# Reading a Nanobody Interface, One Design at a Time

The target is a toxin from the bacterium Bdellovibrio; the sequence may be only one domain of it.

Target sequence: MKRINADKNRKIQRERGHSIEEVVTEGVLLDVRANPKYPKQFVEIYFFKDYVWAVVTAEDPERYITMYKSRKLKKEYGL

The binder is a nanobody.

Starting binder sequence: QVQLVESGGGSVQAGGSLRLSCAASGSITIDDPGGWYRQAPGKQRELVAAIRDQGNSAYADFVKGRFTISRDNAKNTVYLQMNSLKPEDTAVYYCKAINMDEENPFLAQHYWGQGTQVTVSS

In silico complex, binder last:
Amino acid sequence: MKRINADKNRKIQRERGHSIEEVVTEGVLLDVRANPKYPKQFVEIYFFKDYVWAVVTAEDPERYITMYKSRKLKKEYGL
Amino acid sequence: QVQLVESGGGSVQAGGSLRLSCAASGSITIDDPGGWYRQAPGKQRELVAAIRDQGNSAYADFVKGRFTISRDNAKNTVYLQMNSLKPEDTAVYYCKAINMDEENPFLAQHYWGQGTQVTVSS
């Protein structure tokens, strides 16, 4: 598991009802996209619990930055 | 080099069934996710279904319970069972796999099959 700030992880869990660990270990990975504006960041796209989640990661050091639900991506994938 | 080979396509009348298979060539394992996309003439390629190696799956809204994705890890194969087929399901169906580099997702490797034609006549 990549690193994540423990306080941020707990905040995500409380506010969104799921941790990054849950989404990356149990979700269905749909895609991995680089961000051209931030070349050391990329987005892992998961379907989990009827939502599409964007899990933002960084390369150096390798870590999870944040996670959010995306209605735009859900529509893009027709889910 | 990983190659994905689709099979099981063909022609069927509306209401019929087909089962698509996607096998990775050689000794290479299909990793999470395994998935199916389709492309009809003049349309964009669209997701049909995706599956995690633990049996969790996602289905596009248009599937409406008619298709079931599954995998057989012993055979390194992902399947799509398509029931109650409609003329609107006519398309080339493509298998997709993504191998994640656990240390660097930027190096994720994306693989596509060559596609198998499904034709549903009314």

Residues are numbered sequentially along each chain as shown. Structures and binding effects here are all computed inferences; nothing has been measured.

The starting site centers on the target's strand from V28 to V32. Binder P33, I98, M100 and A108 lie against it, and M100 also reaches the target's E44. Nearby, binder F106 rests on the target's F42 and A58 on its F47. In CDR2, the side chains of R52 and N56 hydrogen-bond to the target's backbone around V24 to E26. At the target's C-terminal end, framework L47 packs against Y77 and L79, while framework D61 pairs backbone to backbone with G78.

Each design below is compared with the reference, the best design so far by prediction.

## 1. N56K, I98L, P105M

What do these three mutations do together? N56, in CDR2, hydrogen-bonds through its side chain to the backbone of the target's E26. In CDR3, I98 packs against the target's D31, and P105 only grazes K2 and E62.

Predicted binding is reduced, so the reference stays as it is. The model gives no reliable placement for this variant, so its new contacts can't be read. One plausible cost is the asparagine's bond to E26, but the three changes are not separated.

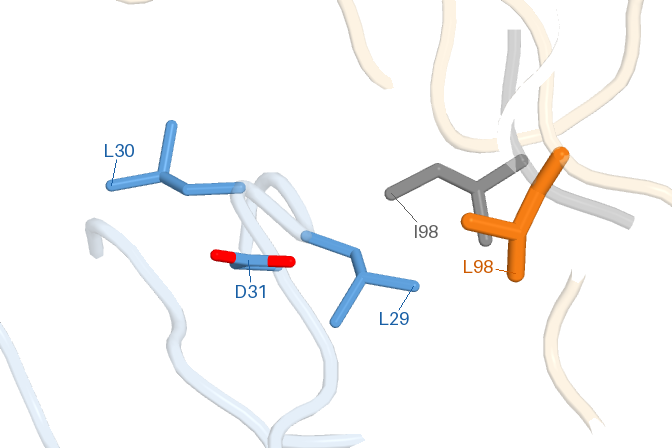
Close-up of I98L laid onto the earlier design's pose, with the old side chain gray, the new one orange and the target's L29, L30 and D31 blue. Here and below, any dashes link polar atoms that lie close in one sampled model; the text follows the consensus of the predictions, so the two can differ.

## 2. L107K

What follows when a greasy CDR3 residue becomes a charged one? L107 has no lasting contact with the target.

The predicted effect is positive, and K107 joins the reference. The lysine now lies against the target's F42. Its long side chain can probably cover part of that ring while its charge stays in water, which an exposed leucine cannot match.

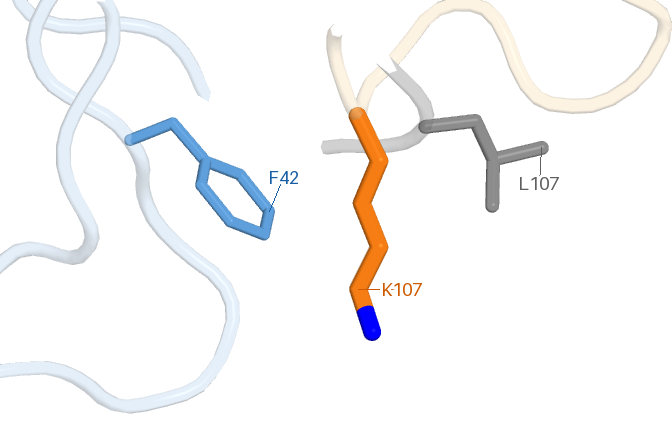
Close-up of L107K beside the target's F42.

## 3. A50R, F106E

Can this site take a new charge at each of two positions? A50, in CDR2, lightly touches the target's V28 and L30. F106, in CDR3, packs on F42 and E59.

Computed binding goes down by a wide margin, and the reference is kept. No trustworthy pose emerges, so the new contacts are unknown. A likely problem is glutamate's negative charge where phenylalanine had sat beside the target's E59, though A50R may share the blame.

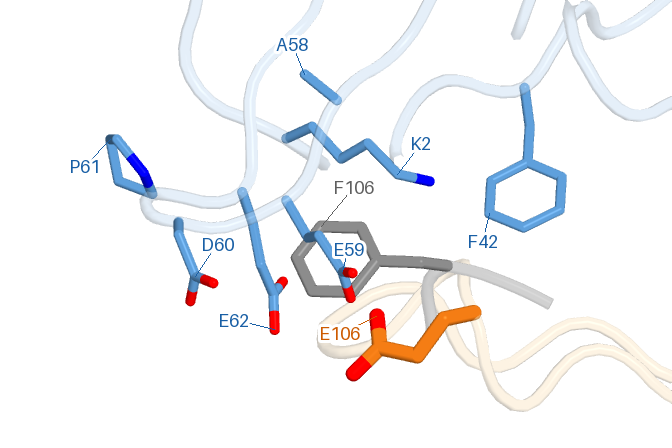
Close-up of F106E laid onto the earlier design's pose, with the target's K2, F42, A58, E59, D60, P61 and E62.

## 4. P33L, A50Y, I51Y

What if three neighboring positions all gain larger side chains? P33, in CDR1, packs on the target's L29. A50 and I51, both in CDR2, make only light contact, A50 with V28 and L30 and I51 with V28.

Predicted binding is greatly reduced, and none of the three is carried forward. Again the model settles on no dependable placement. The added bulk may simply not fit against the strand, but the design cannot show which position matters most.

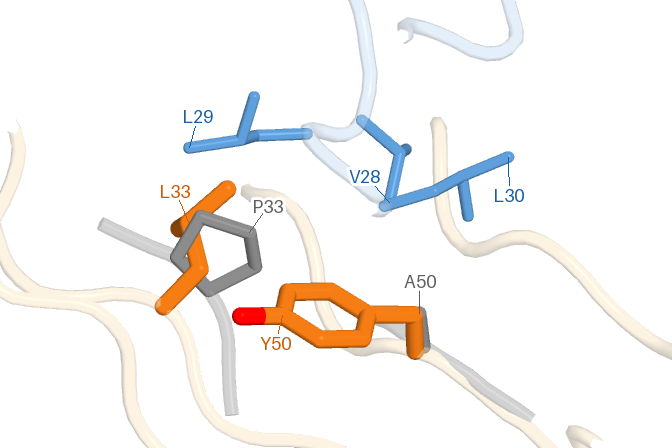
Close-up of A50Y and P33L laid onto the earlier design's pose, with the target's V28, L29 and L30.

## 5. A50L, A108L

Would leucine serve better than alanine at two points facing the strand? A50 brushes the target's V28 and L30, while A108, in CDR3, packs on V32.

The predicted effect is strongly negative, and both alanines stay. The pose is too uncertain to list new contacts. Crowding is a reasonable inference, since both side chains grow, but the pair leaves their shares unresolved.

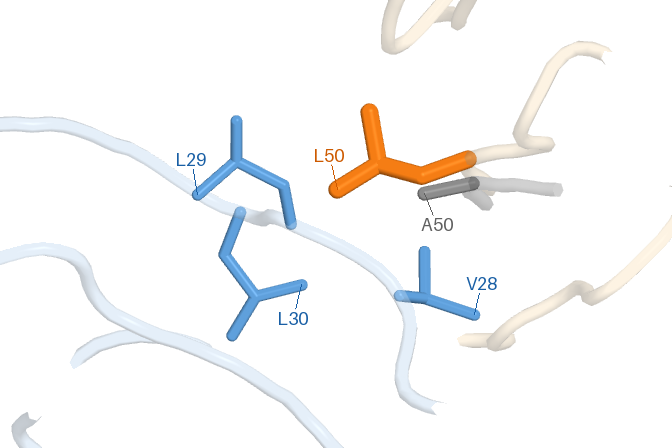
Close-up of A50L with the target's V28, L29 and L30.

## 6. D32N, I51F, F106T

Does the interface notice when F106 becomes a small polar residue, alongside two other changes? D32, in CDR1, has no steady contact with the target. I51 lightly touches V28, and F106 packs on F42 and E59.

Predicted binding is unchanged, and the reference stands. N32 still makes no steady contact, and F51 still only skims V28. T106 keeps both of its neighbors and adds a hydrogen bond to E59, while R52 loses its bond to the backbone of V24. Threonine's hydroxyl may make up for some of the lost aromatic surface.

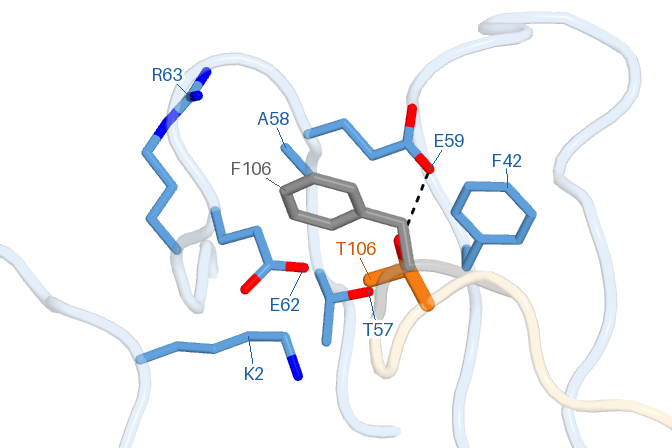
Close-up of F106T with the target's K2, F42, T57, A58, E59, E62 and R63.

## 7. P33S, H110Q

What do two uncharged polar side chains do beside the target's strand? P33 packs on L29, and H110, in CDR3, lightly touches D31 and V32.

Computed binding goes up, so S33 and Q110 enter the reference. S33 still packs on L29 and now hydrogen-bonds to its backbone; Q110 does the same to the backbone of V32. Elsewhere, K96 gains a bond to the backbone of L30 and F106 reaches T57, while R52 loses its bond to V24. The likely benefit is polar side chains meeting exposed strand backbone, with credit shared between the two mutations.

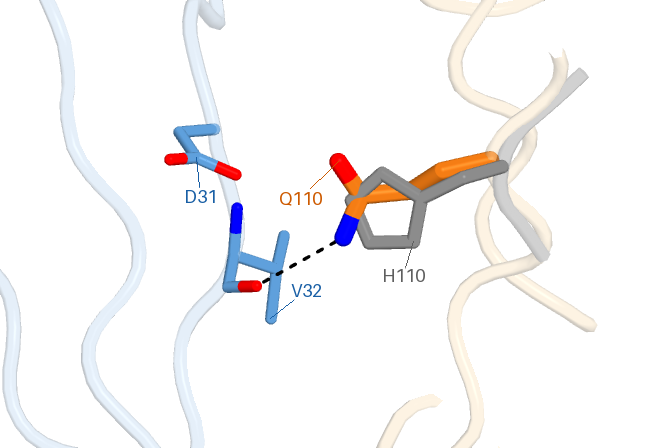
Close-up of H110Q with the target's D31 and V32.

## 8. I51V, A58S, F106S

How much depends on these three side chains? I51 skims the target's V28. A58, in CDR2, packs on V28 and F47. F106 now covers F42, T57, A58, E59 and E62.

Predicted binding is reduced sharply, and the reference does not change. V51 and S58 keep the contacts of the residues they replace. S106 holds on to F42 and hydrogen-bonds to E59 through both backbone and side chain, but its other packing is gone. M100 gains V32, and P105 gains F42 and E59. Lost aromatic surface at 106 may contribute, yet the contacts do not explain so large a drop.

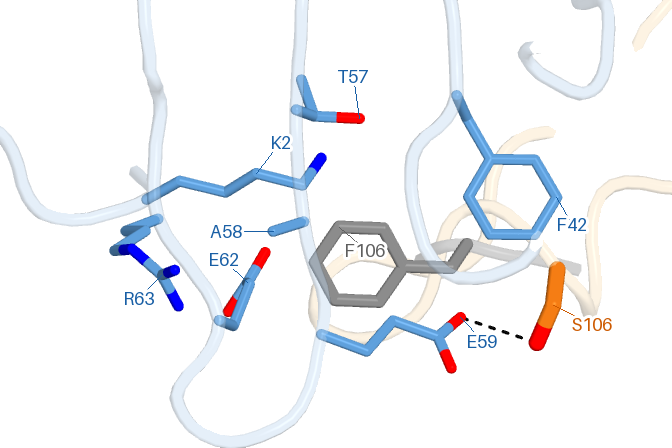
Close-up of F106S with the target's K2, F42, T57, A58, E59, E62 and R63.

## 9. R52S, I98N, F106L

Can three contact residues change at once? R52's side chain bonds to the backbone of the target's T25 and G27 and packs on E26. I98 packs on L29, L30 and D31, and F106 spans F42, T57, A58, E59 and E62.

Predicted binding is about level with the reference, which is retained. S52 now packs on V28. N98 stays on L29 and bonds to the backbone of L30, while L106 keeps only F42 and E59. Q110 gains a bond to D31, and A58 loses V28. Gains and losses may balance, but the group hides each share.

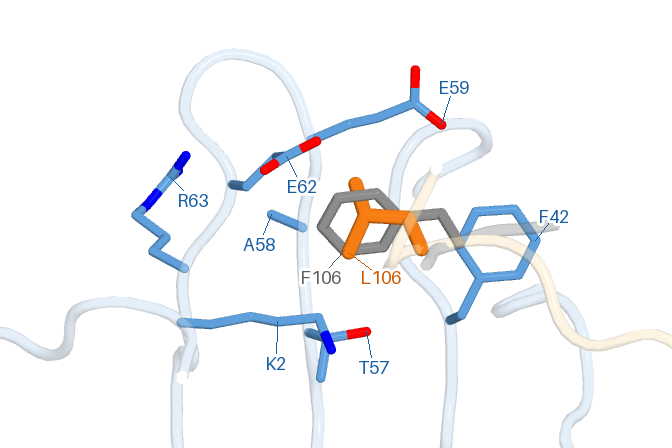
Close-up of F106L with the target's K2, F42, T57, A58, E59, E62 and R63.

## 10. F106L

What does leucine do at 106 on its own? The phenylalanine it replaces covers the target's F42, T57, A58, E59 and E62.

The predicted effect is negative, so F106 stays. L106 packs only on F42 and E59. Leucine is smaller and lacks the aromatic ring, which probably explains the narrower cover. The same leucine cost nothing overall beside R52S and I98N, so those partners may offset its loss.

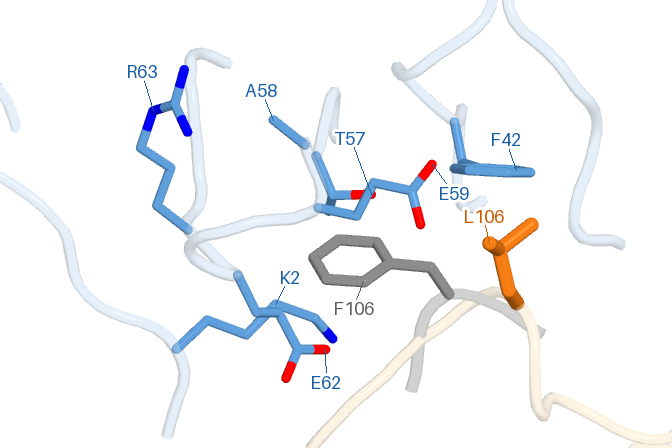
Close-up of F106L, made as a single mutation, with the target's K2, F42, T57, A58, E59, E62 and R63.

## 11. A50L

And leucine at 50, with nothing else altered? A50 makes light contact with the target's V28 and L30.

Computed binding goes down, and alanine is kept. L50 does pack firmly on L30, and Q110 gains a bond to D31. But S33 no longer packs on L29, and I98 leaves D31. The larger side chain probably crowds its neighbors, so a contact gained here comes at the expense of others.

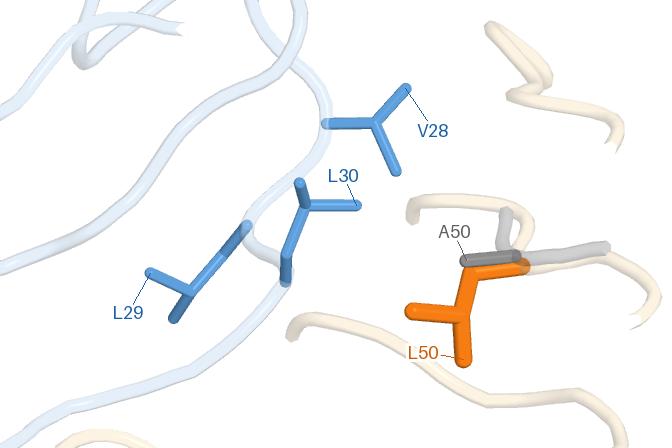
Close-up of A50L, made as a single mutation, with the target's V28, L29 and L30.

## 12. S57T, Q110V

Is the side-chain bond at 110 needed? Q110 hydrogen-bonds to the backbone of the target's V32. S57, in CDR2, barely meets V28.

Predicted binding holds steady, and neither mutation is adopted. V110 has no lasting contact, as expected when a side chain that can hydrogen-bond gives way to one that cannot. T57 lightly touches V28 and F47, and R52 regains its bond to the backbone of V24. These small gains may compensate, or the bond at 110 may matter little.

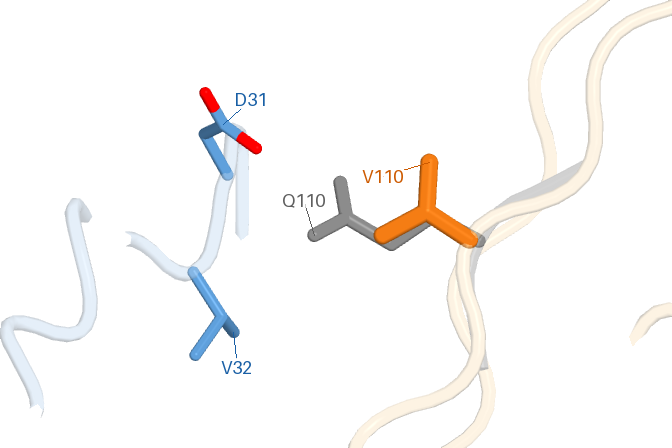
Close-up of Q110V with the target's D31 and V32.

## 13. R52S, F106D

What if arginine gives up its charge at 52 while 106 takes on a negative one? R52 bonds to the backbone of the target's T25 and G27 and packs on E26. F106 covers F42, T57, A58, E59 and E62.

The predicted effect is neutral, and the reference is unchanged. S52 packs on V28. D106 remains on F42 but sits near E59, whose like charge should be unfavorable. M100 gains V32, and the backbone of N104 bonds to E62, which may offset that.

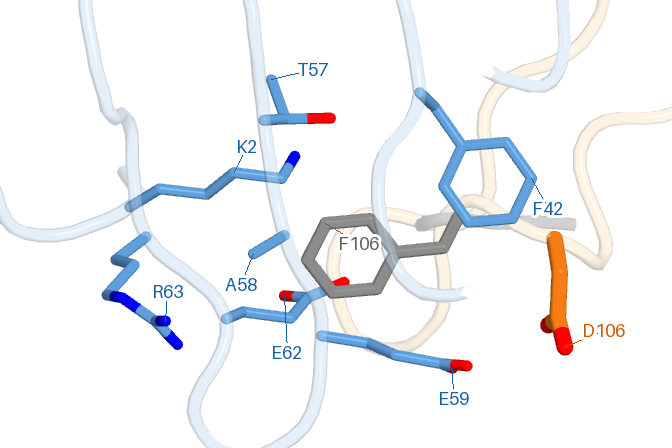
Close-up of F106D with the target's K2, F42, T57, A58, E59, E62 and R63.

## 14. S33F, S57I, A58L

Can the binder's small residues grow large and greasy? S33 packs on the target's L29 and bonds to its backbone. S57 grazes V28, and A58 packs on V28 and F47.

Predicted binding is heavily reduced, and all three mutations are dropped. The whole binder shifts to a different pose. F33 now meets V32 and F42, L58 meets L29 and E44, and I57 touches nothing steadily. Together, the larger side chains probably no longer fit the original arrangement.

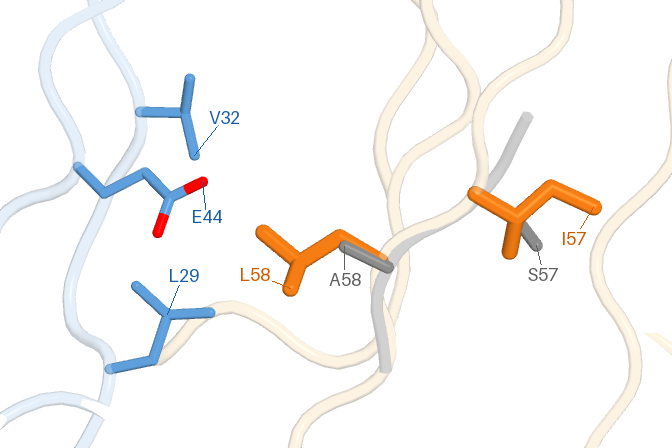
Close-up of A58L and S57I, with the old binder laid onto the new pose and the target's L29, V32 and E44.

## 15. R52S, M100R, A108I

What happens when an arginine leaves 52, another appears at 100, and 108 grows? R52 bonds to the backbone of the target's T25 and G27 and packs on E26. M100 packs on L29 and E44, and A108 on V32.

Predicted binding is improved, so S52, R100 and I108 all enter the reference. S52 packs on V28. R100 forms a salt bridge with E44, bonds to Y46 and packs on K2, despite the like charge there. I108 covers V32 and E44, and N104 bonds to E62. I98 loses D31, and F106 loses E59. The opposite charges of R100 and E44 are a likely help, but the three mutations share the credit.

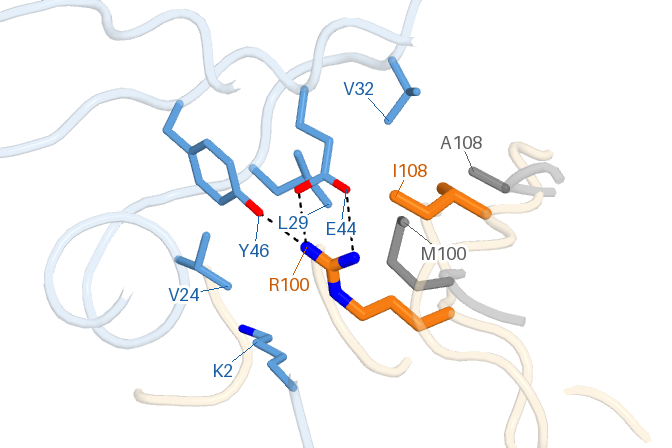
Close-up of M100R and A108I with the target's K2, V24, L29, V32, E44 and Y46.

## 16. G34M, I98N, R100T

Does the design depend on its new arginine? R100 holds the target's E44, Y46 and K2. I98 packs on L29 and L30, and G34, in CDR1, has no steady contact.

Predicted binding is unchanged, and the reference keeps its residues. T100 loses every steady contact, M34 makes none, and N98 stays on L29. F106 gains M1 and a backbone bond to K2 but loses T57 and R63; I108 gains L29, and A58 loses V28. The contacts do not clearly explain why losing the salt bridge costs nothing overall.

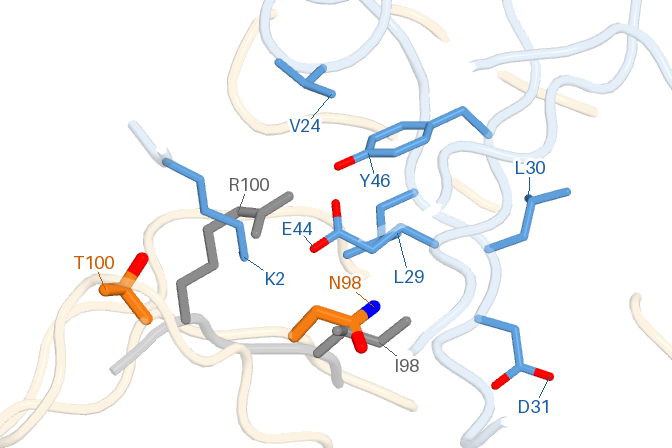
Close-up of R100T and I98N with the target's K2, V24, L29, L30, D31, E44 and Y46.

## 17. I98D, F106Y

How do a charge at 98 and an added hydroxyl at 106 fare? I98 packs on the target's L29 and L30, and F106 on T57, E62, R63 and Y64.

The predicted effect is negative, leaving the reference in place. D98 keeps L29 alone, and Y106 keeps only E62. I108 gains L29, while Q110 trades the backbone of V32 for D31. A charged aspartate is probably a poor match for greasy leucines, but tyrosine's smaller footprint could matter as much.

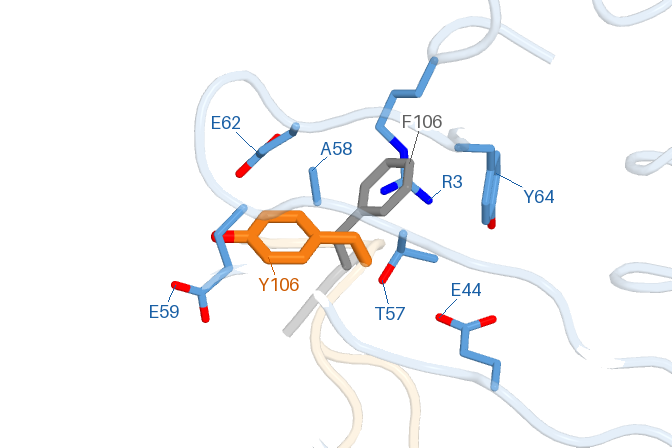
Close-up of F106Y with the target's R3, E44, T57, A58, E59, E62 and Y64.

## 18. I98N

What does asparagine do at 98 by itself? I98 packs on the target's L29 and L30.

Predicted binding shows no real change, and I98 remains. N98 packs on L29 and bonds to the backbone of L29 and L30. I108 gains L29, while A58 loses V28 and Q110 again swaps V32 for D31. Polar bonds probably replace the greasy packing at about equal value.

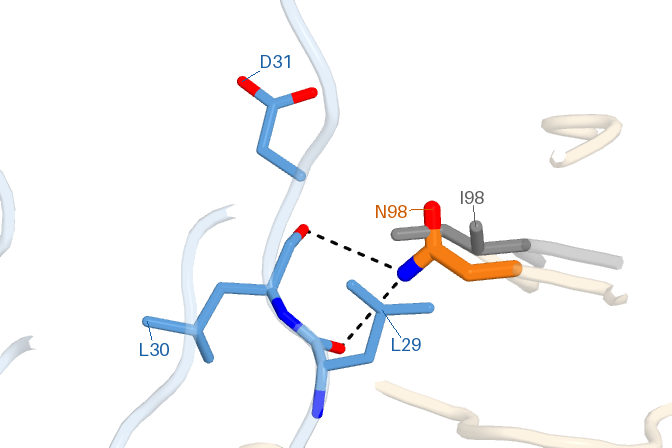
Close-up of I98N with the target's L29, L30 and D31.

## The final design

The best design overall is the reference set by R52S, M100R and A108I, which also carries L107K, P33S and H110Q. Its predicted binding is far better than that of the starting design.

Final binder sequence: QVQLVESGGGSVQAGGSLRLSCAASGSITIDDSGGWYRQAPGKQRELVAAISDQGNSAYADFVKGRFTISRDNAKNTVYLQMNSLKPEDTAVYYCKAINRDEENPFKIQQYWGQGTQVTVSS

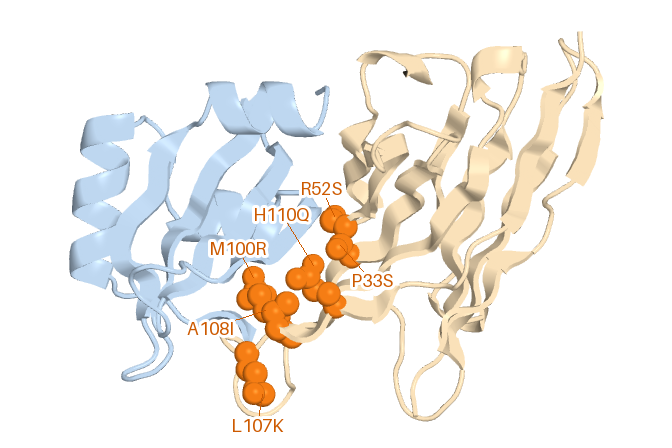
The whole final complex, with the target pale blue, the binder pale orange and the side chains that differ from the start shown as orange spheres.

## What this target wants from a binder

The predictions favor small residues close to the target's strand. Alanine suits position 50: leucine alone lowers predicted binding, and every larger residue tried there in a group came with a large drop. Alanine at 58 also looks worth keeping, though serine and leucine were tested only in groups. At 33, serine arrived in an improved pair, while leucine and phenylalanine appeared in much weaker groups.

At 106, the predictions favor phenylalanine's broad aromatic surface over leucine. Threonine, aspartate and leucine can break even beside other changes, so the position is not absolute. Lysine at 107 has the clearest support, having improved the prediction alone.

Some positions are flexible. Isoleucine and asparagine are about equal at 98, whereas aspartate came with a decline. Serine is tolerated at 52. Glutamine at 110 can bond to the strand's backbone, yet valine broke even alongside S57T. Arginine at 100 matches the target's E44, and isoleucine at 108 covers V32, but their separate worth is unsettled, and R100T broke even in a group.

N56, L47 and D61 anchor the edges in the model; the last two were never varied, so their importance is only inferred. Above all, the predictions advise against bulk at 50 and against trading away F106's surface without something to compensate.